The target is an SMI1/KNR4 family protein from Pseudomonas.

Target sequence: MSINHRKGVTDIEISALEKDLKISLPSDYKDFLKTTNGLNVTDPDYFDIPFKKIDCGYIAFDSLFPTNDRSEVYDIESFNHEFIDELDFIESDKIAIGEDGGGNPYVLLIKKDIAGVYYWDRTHLHAENSTEADIKEVGESGDLYQIATSFNEFLTILAPYINKTKNS

Starting binder sequence: SLEQLKRAKHYFENIKNIYEQFVDYVKQAEASGEDPEKMAKKLEGFYKNFQISSKKFEKAIELALQ

Co-folded model of the target and the binder:
């Protein structure tokens, strides 16, 4: 397993992203994008993280999306333009920041009382029997399960798995 | 390029794995007499996964042909 890192982006590119999404991004997420413009797991294309809120007790991690990068299937802009409106019932600025590789995004919520990174079981495949949802779906949007209270906390959770691949 | 062909192969294997999971679920659901509404919701989940995986495969092929 290896991790593809990308060259970080500039403040101008971050401002363009914020304008495109019509939100102000948290400083820790902006700092990440300026250091590394997304990342993705390769060979295999994901790793599992322990997570007790869903049926199997772990969630997959595949990628954090880059901004403005047409070499990928999805960048931040294209993924959010296509999918984030499914969460319009949530009264928060929001951004899908990555995915599990099976159509379930990681979502960063910005509003203070619910801020953090959430696993969005958009496919309904991973939490059929869970009662642990932090934000219940409306209609068939999919439940959200909080994994971290900030983007940096989420990176801390990923770090043991990312660093393990560097030593193989 | 060779790298894009390897990505395309990987995404095709993901589609194959989704198909295999779908088949296994249908066999299990038929054996257990699964509730039709629960089955429909589960099948819709497989379809959502399929949509994204198919897009990834198509993109990888497009890049490989350049």
């Amino acid at each position: 397993m290896s991790i593809n890192h990308r060259k970080g982006v500039t403040d101008i590119e971050i401002s363009a992203l914020e304008k495109d999404l019509k939100i102000s991004l948290p400083s820790d997420y902006k700092d990440f994008l300026k250091t590394t413009n997304g990342l993705n797991v390769t060979d295999p294309d994901y790793f599992d993280i322990p997570f007790k809120k869903i049926d199997c007790g772990y969630i997959a991690f595949d990628s954090l999306f880059p901004t403005n990068d047409r070499s990928e299937v999805y960048d931040i802009e294209s993924f959010n333009h296509e999918f984030i409106d499914e969460l319009d019932f949530i009264e928060s600025d929001k951004i899908a920041i990555g995915e599990d590789g099976g159509g379930n995004p990681y979502v960063l919520l910005i509003k203070k009382d619910i801020a953090g990174v959430y696993y969005w079981d958009r496919t309904h495949l991973h939490a059929e029997n869970s009662t642990e949802a932090d934000i219940k779906e409306v209609g068939e949007s999919g439940d959200l399960y909080q994994i971290a209270t900030s983007f940096n906390e989420f990176l801390t959770i990923l770090a043991p798995y990312i660093n393990k691949t560097k030593n193989s | 390029s060779l790298e894009q062909l390897k990505r395309a192969k990987h995404y095709f294997e993901n589609i194959k794995n989704i198909y295999e999971q779908f088949v296994d679920y249908v066999k299990q659901a038929e054996a257990s007499g699964e509730d039709p509404e629960k089955m429909a919701k589960k099948l819709e989940g497989f379809y959502k996964n399929f949509q994204i995986s198919s897009k990834k495969f198509e993109k990888a092929i497009e890049l490989a042909l350049q």

Every structure and every effect on binding described here is a computational prediction, not a measurement.

Is H10R/Y11K a predicted upgrade over the starting design?

Result: Yes, it's an upgrade, and it becomes the working design. On the binder's first helix, His10 hydrogen-bonds to the target's Asp45, while Tyr11 has no stable contact. Arg10 forms salt bridges with the target's Asp43 and Asp45 and hydrogen-bonds to the Thr42 backbone, and Lys11 also pairs with Asp45. Positive charge probably suits this acidic patch, though neither mutation is tested alone.

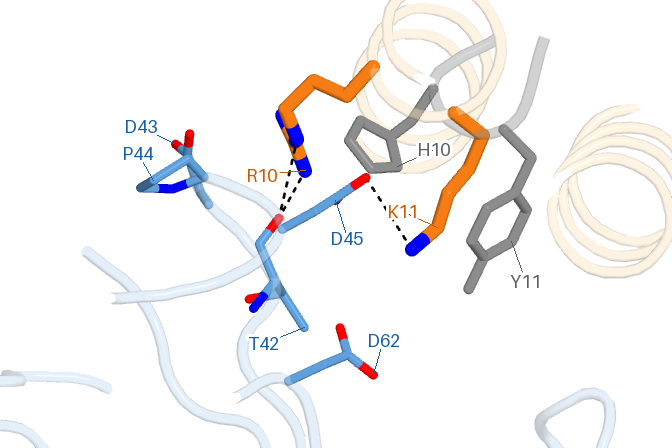
H10R/Y11K beside the target's Thr42, Asp43, Asp45 and Asp62, with old side chains gray, new ones orange and target residues blue. The close-ups each come from a single predicted structure, whose polar contacts are dashed; the text follows the consensus of the predictions, so the two can differ.

Is predicted binding worse or better with K56F?

Result: Worse. Lys56, on the binder's second helix, forms salt bridges with the target's Asp62 and Glu99. Phenylalanine cannot supply that charge, which may be why this design has no reliable placement on the target.

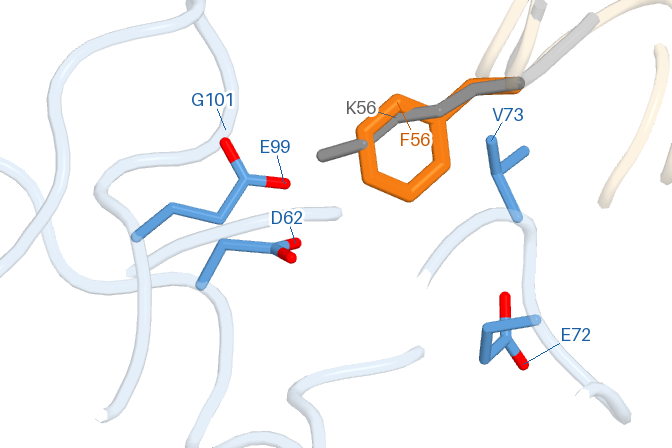
K56F overlaid on the earlier pose, near the target's Asp62, Val73 and Glu99.

What is the predicted consequence of K55E for binding?

Result: Reduced binding. Lys55, on the second helix, rests against the target's Val73, hydrogen-bonds to Tyr74 and pairs with Glu82. Glu55 keeps only the bond to Tyr74. Replacing an attraction to Glu82 with a like charge is the likely cost.

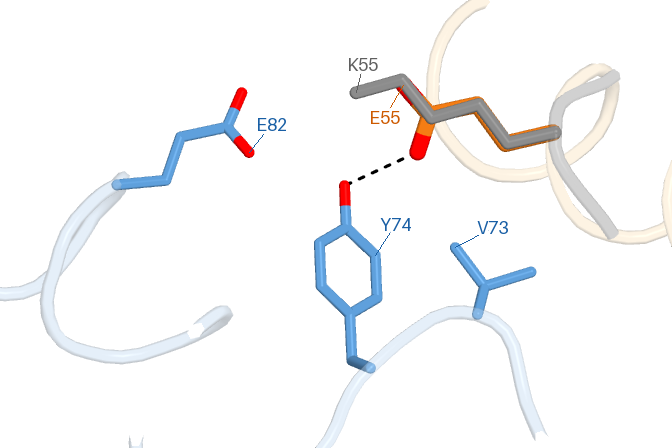
K55E with the target's Val73, Tyr74 and Glu82.

Is K41E/G45Q expected to keep, gain or lose binding?

Result: It is likely to lose a great deal. On the second helix, Lys41 lies against the target's His124 and pairs with Glu137, while Gly45 only grazes Thr123 and Leu125. The new design cannot be placed with confidence. Glu41 might repel Glu137, or Gln45 might crowd a close approach, but their effects cannot be separated.

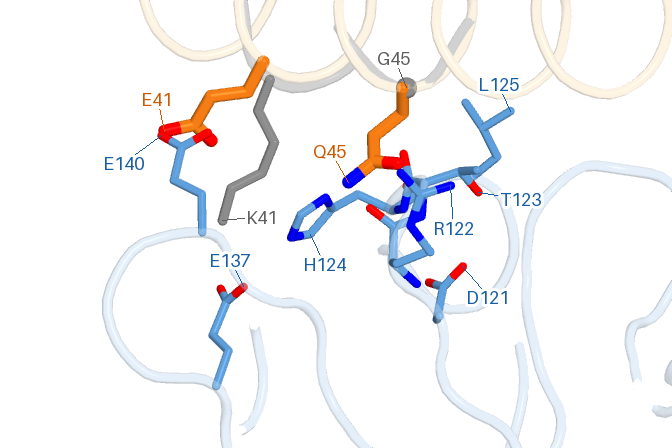
K41E/G45Q overlaid on the earlier pose, near the target's Thr123, His124, Leu125 and Glu137.

Is S53R a predicted upgrade over the working design?

Result: Yes, and it is carried forward. Ser53, on the second helix, brushes the target's Gly101, and Arg53 only brushes Gly101 and Gly102. Nearby, the binder's Asn49 gains contact with the target's Leu125, and its Ile52 with Gly102. The arginine's own contacts do not explain the improvement.

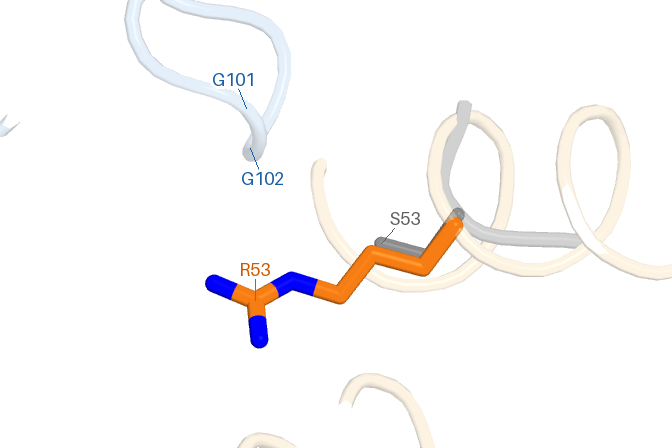
S53R beside the target's Gly101 and Gly102.

Is predicted binding worse or better with R7N/R10F/K48L/N49D?

Result: Far worse. On the first helix, Arg7 and Arg10 pair with the target's Glu72 and Asp45, respectively. On the second, Lys48 hydrogen-bonds to the target's Arg122 backbone, and Asn49 sits against Gly102 and Leu125. No dependable pose emerges after the change. Stripping positive charge and adding an acid probably suits this acidic surface poorly, though no single mutation can be blamed.

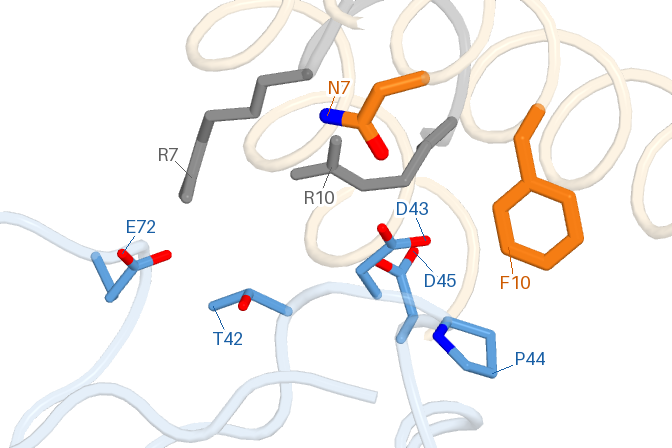
R7N and R10F with the target's Asp43, Asp45 and Glu72.

What does K56N do to predicted binding?

Result: It greatly reduces it. Asn56 touches the target's Val73 but lacks the lysine's salt bridges to Asp62 and Glu99. The binder's Ile52 also loses contact with the target's Tyr74, and its Lys38 with Glu128. A short, neutral side chain seems to offer too little in exchange for the charge.

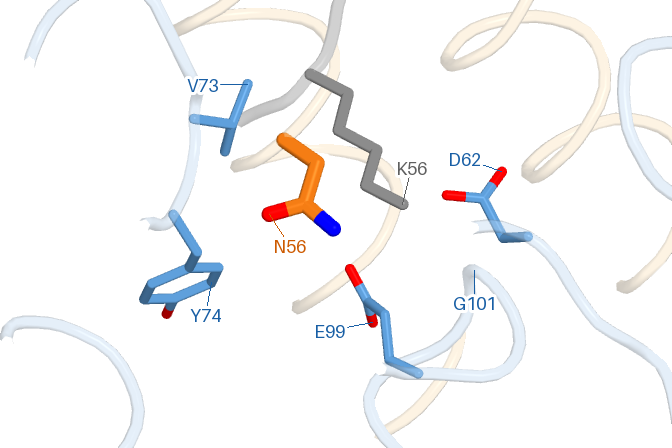
K56N with the target's Asp62, Val73, Tyr74 and Glu99.

Is K59R expected to keep, gain or lose binding?

Result: It is likely to keep it about the same, so the working design retains Lys59. That lysine, late in the second helix, lies against the target's Val73. Arginine preserves the contact, touches Glu72 and hydrogen-bonds to the Ser71 backbone, with no evident benefit. Either long, positive side chain appears to suit this loop.

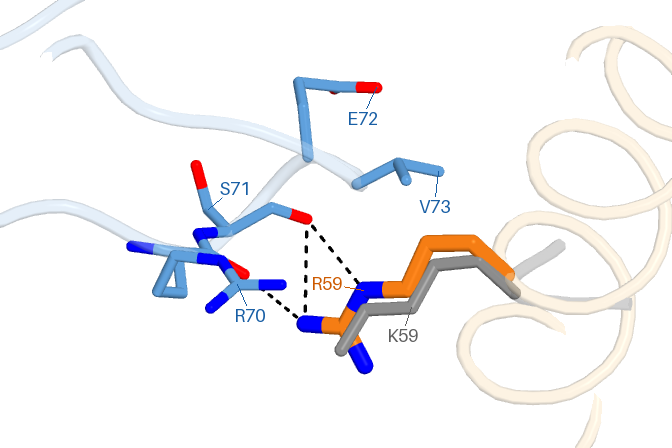
K59R beside the target's Ser71, Glu72 and Val73.

Is K41V a predicted upgrade over the working design?

Result: Yes, it's an upgrade, and it is kept. Val41 still rests against the target's His124 but gives up the lysine's salt bridge to Glu137, so that pairing appears dispensable. A compact nonpolar group may suit the histidine ring, though the contacts do not clearly account for the gain.

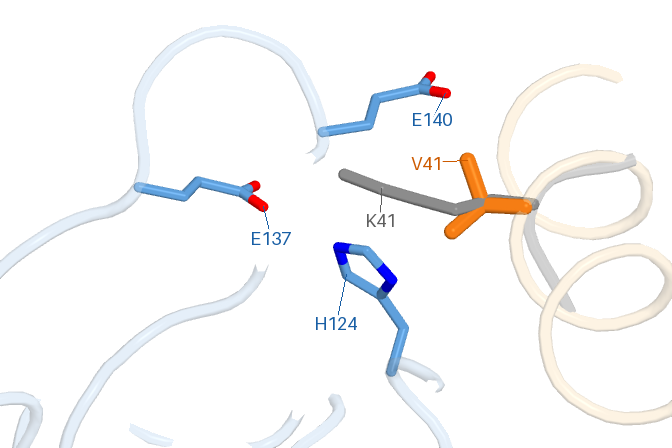
K41V with the target's His124, Glu137 and Glu140.

Is predicted binding worse or better with K56F, now that Arg53 and Val41 are present?

Result: Worse. Phe56 keeps the lysine's contact with the target's Val73 but forfeits the salt bridges to Asp62 and Glu99. The binder's Arg7 also loses the target's Glu72, and its Lys59 loses a hydrogen bond to the Arg70 backbone. In this pose, the ring apparently finds too little to pack against.

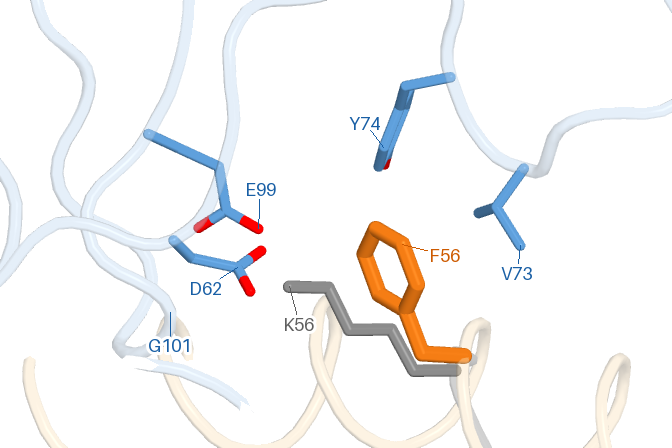
K56F with the target's Asp62, Val73, Tyr74 and Glu99.

What is the predicted consequence of I52L/K56F?

Result: Sharply reduced binding. Ile52, a helical turn from Lys56, nestles against the target's Tyr74, Gly102 and Gly103. With both replaced, the binder has no trustworthy pose. Leucine's different branching may disturb that fit, on top of the loss of the lysine's charge.

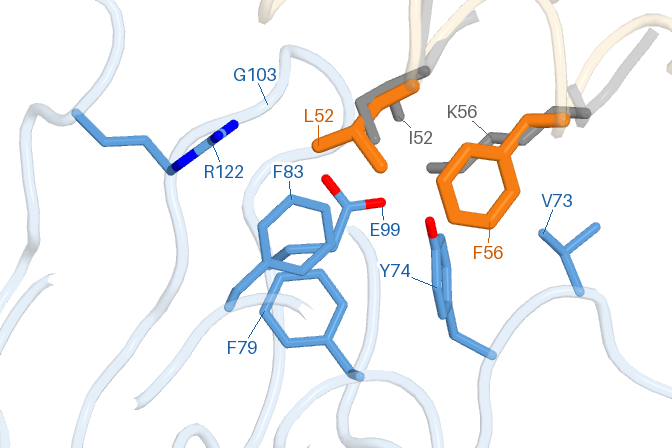
I52L/K56F with the target's Val73, Tyr74, Phe79, Phe83 and Glu99.

Is I15A/M39L/I52L/K56F expected to keep, gain or lose binding?

Result: It is likely to gain, and it becomes the working design. The binder shifts on the target. Leu52 now meets the target's Phe79 and Phe83, while Phe56 lies against Val73, Tyr74, Ser78 and Phe79, matching nonpolar side chains to an aromatic patch. The binder's Arg7 trades the target's Glu72 for Asp62, the acid Lys56 has left.

Binder positions 15 and 39, on the first and second helices, have no stable target contact before or after. Yet I15A/M39L is all that separates this design from the previous one. One or both may adjust how the helices fit together, allowing the new pose.

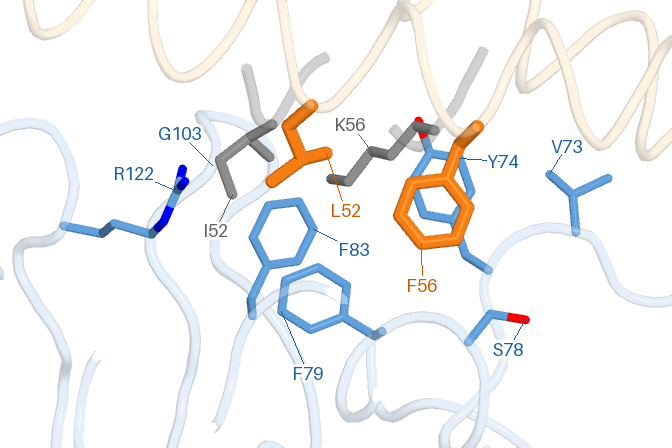
I52L and K56F with the target's Val73, Tyr74, Ser78, Phe79 and Phe83, the old binder overlaid on the new pose.

Is K59L a predicted upgrade over the working design?

Result: No, it's a large downgrade. In the shifted pose, Lys59 pairs with the target's Asp75 and hydrogen-bonds to Ser78 and the backbone of Glu72 and Val73. Leucine retains only nonpolar contact with Val73, and the binder's Arg53 loses its hydrogen bond to the target's Tyr74. The site appears to need a positive, hydrogen-bonding tip.

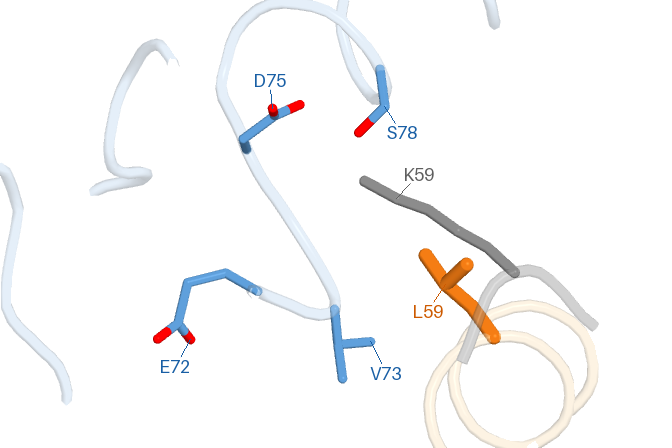
K59L with the target's Glu72, Val73, Asp75 and Ser78.

Is predicted binding worse or better with K11N/N49L/F56L/L63W?

Result: Much worse, with no convincing pose. In the working design, Lys11 pairs with the target's Asp62, Asn49 hydrogen-bonds to the Gly103 backbone, and Phe56 covers the aromatic patch. Leu63, near the binder's end, skims the target's Arg70 to Val73 loop. Lost charge, a lost hydrogen bond, reduced packing or tryptophan's bulk could each contribute.

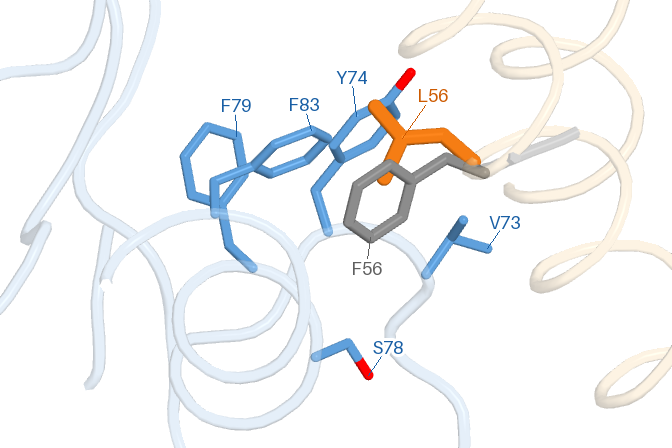
F56L overlaid on the earlier pose, near the target's Val73, Tyr74, Ser78, Phe79 and Phe83.

What does L52R do to predicted binding?

Result: It greatly reduces it. Leu52 sits against the target's Phe79 and Phe83, and the arginine design cannot be reliably positioned. Although positive charge suits much of this target, a long, charged side chain probably fits poorly against these nonpolar rings.

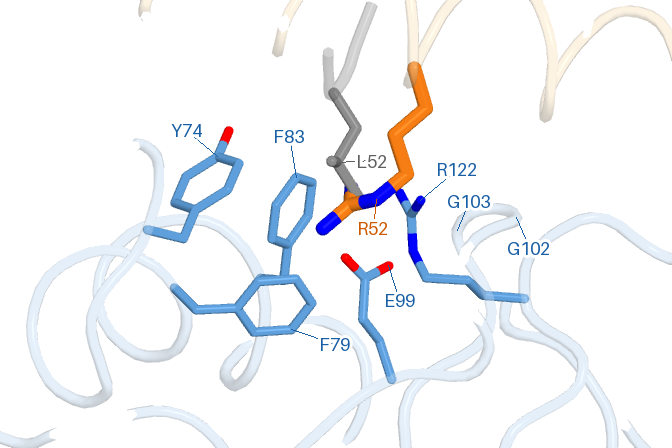
L52R with the target's Tyr74, Phe79, Phe83 and Arg122.

Is R7V/R10I/A60G/L63F expected to keep, gain or lose binding?

Result: It is likely to lose heavily, and its placement is uncertain. In the working design, Arg7 touches the target's Asn40 and pairs with Asp62, while Ala60, on the second helix, rests on Val73. Arg10 has no stable contact, and Leu63 only a glancing one. Valine cannot pair with Asp62, and glycine removes packing and may loosen the helix, but the individual effects are unknown.

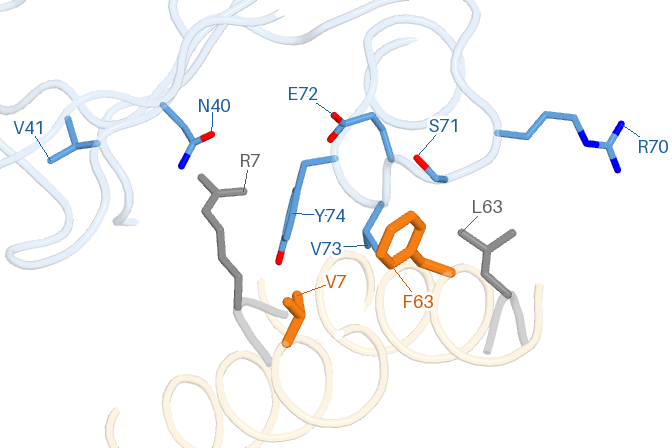
R7V and L63F overlaid on the earlier pose, near the target's Asn40 and Arg70 to Tyr74.

The best design overall carries H10R/Y11K/I15A/M39L/K41V/I52L/S53R/K56F. It is predicted to bind far better than the starting design, with a confidently modelled interface.

Final binder sequence: SLEQLKRAKRKFENAKNIYEQFVDYVKQAEASGEDPEKLAVKLEGFYKNFQLRSKFFEKAIELALQ

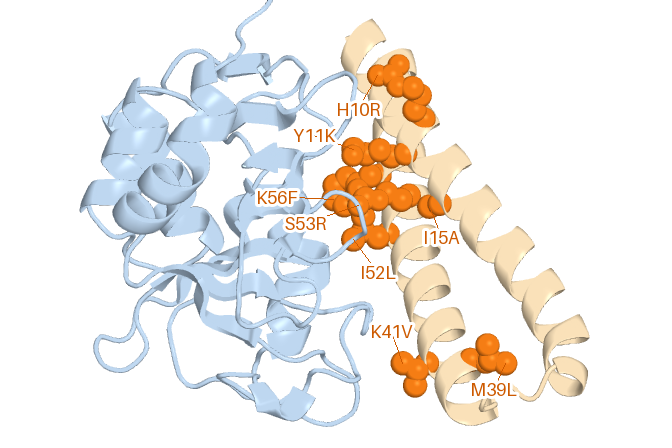
The final complex, with the target pale blue, the binder pale orange and side chains that differ from the start as orange spheres.

The predictions favor a nonpolar center surrounded by positive charge. The binder's Leu52 and Phe56 cover the target's Val73, Tyr74, Phe79 and Phe83, but that pair is favored only alongside I15A/M39L. Without those supporting mutations, lysine is preferred at position 56. Small nonpolar residues complete the packing, with the binder's Val41 on the target's His124 and its Ala60 on Val73.

Around this center, the modelled interface uses long, positive binder side chains: Arg7 and Lys11 for the target's Asp62, Lys38 for Glu128, Arg53 for Glu99, Lys55 for Glu82 and Lys59 for Asp75. The binder's Lys48 and Asn49 add hydrogen bonds to the target's backbone. The predictions argue against an acid at binder position 55, arginine at 52, asparagine at 56, leucine at 59, and combinations that strip positive charge from the first helix.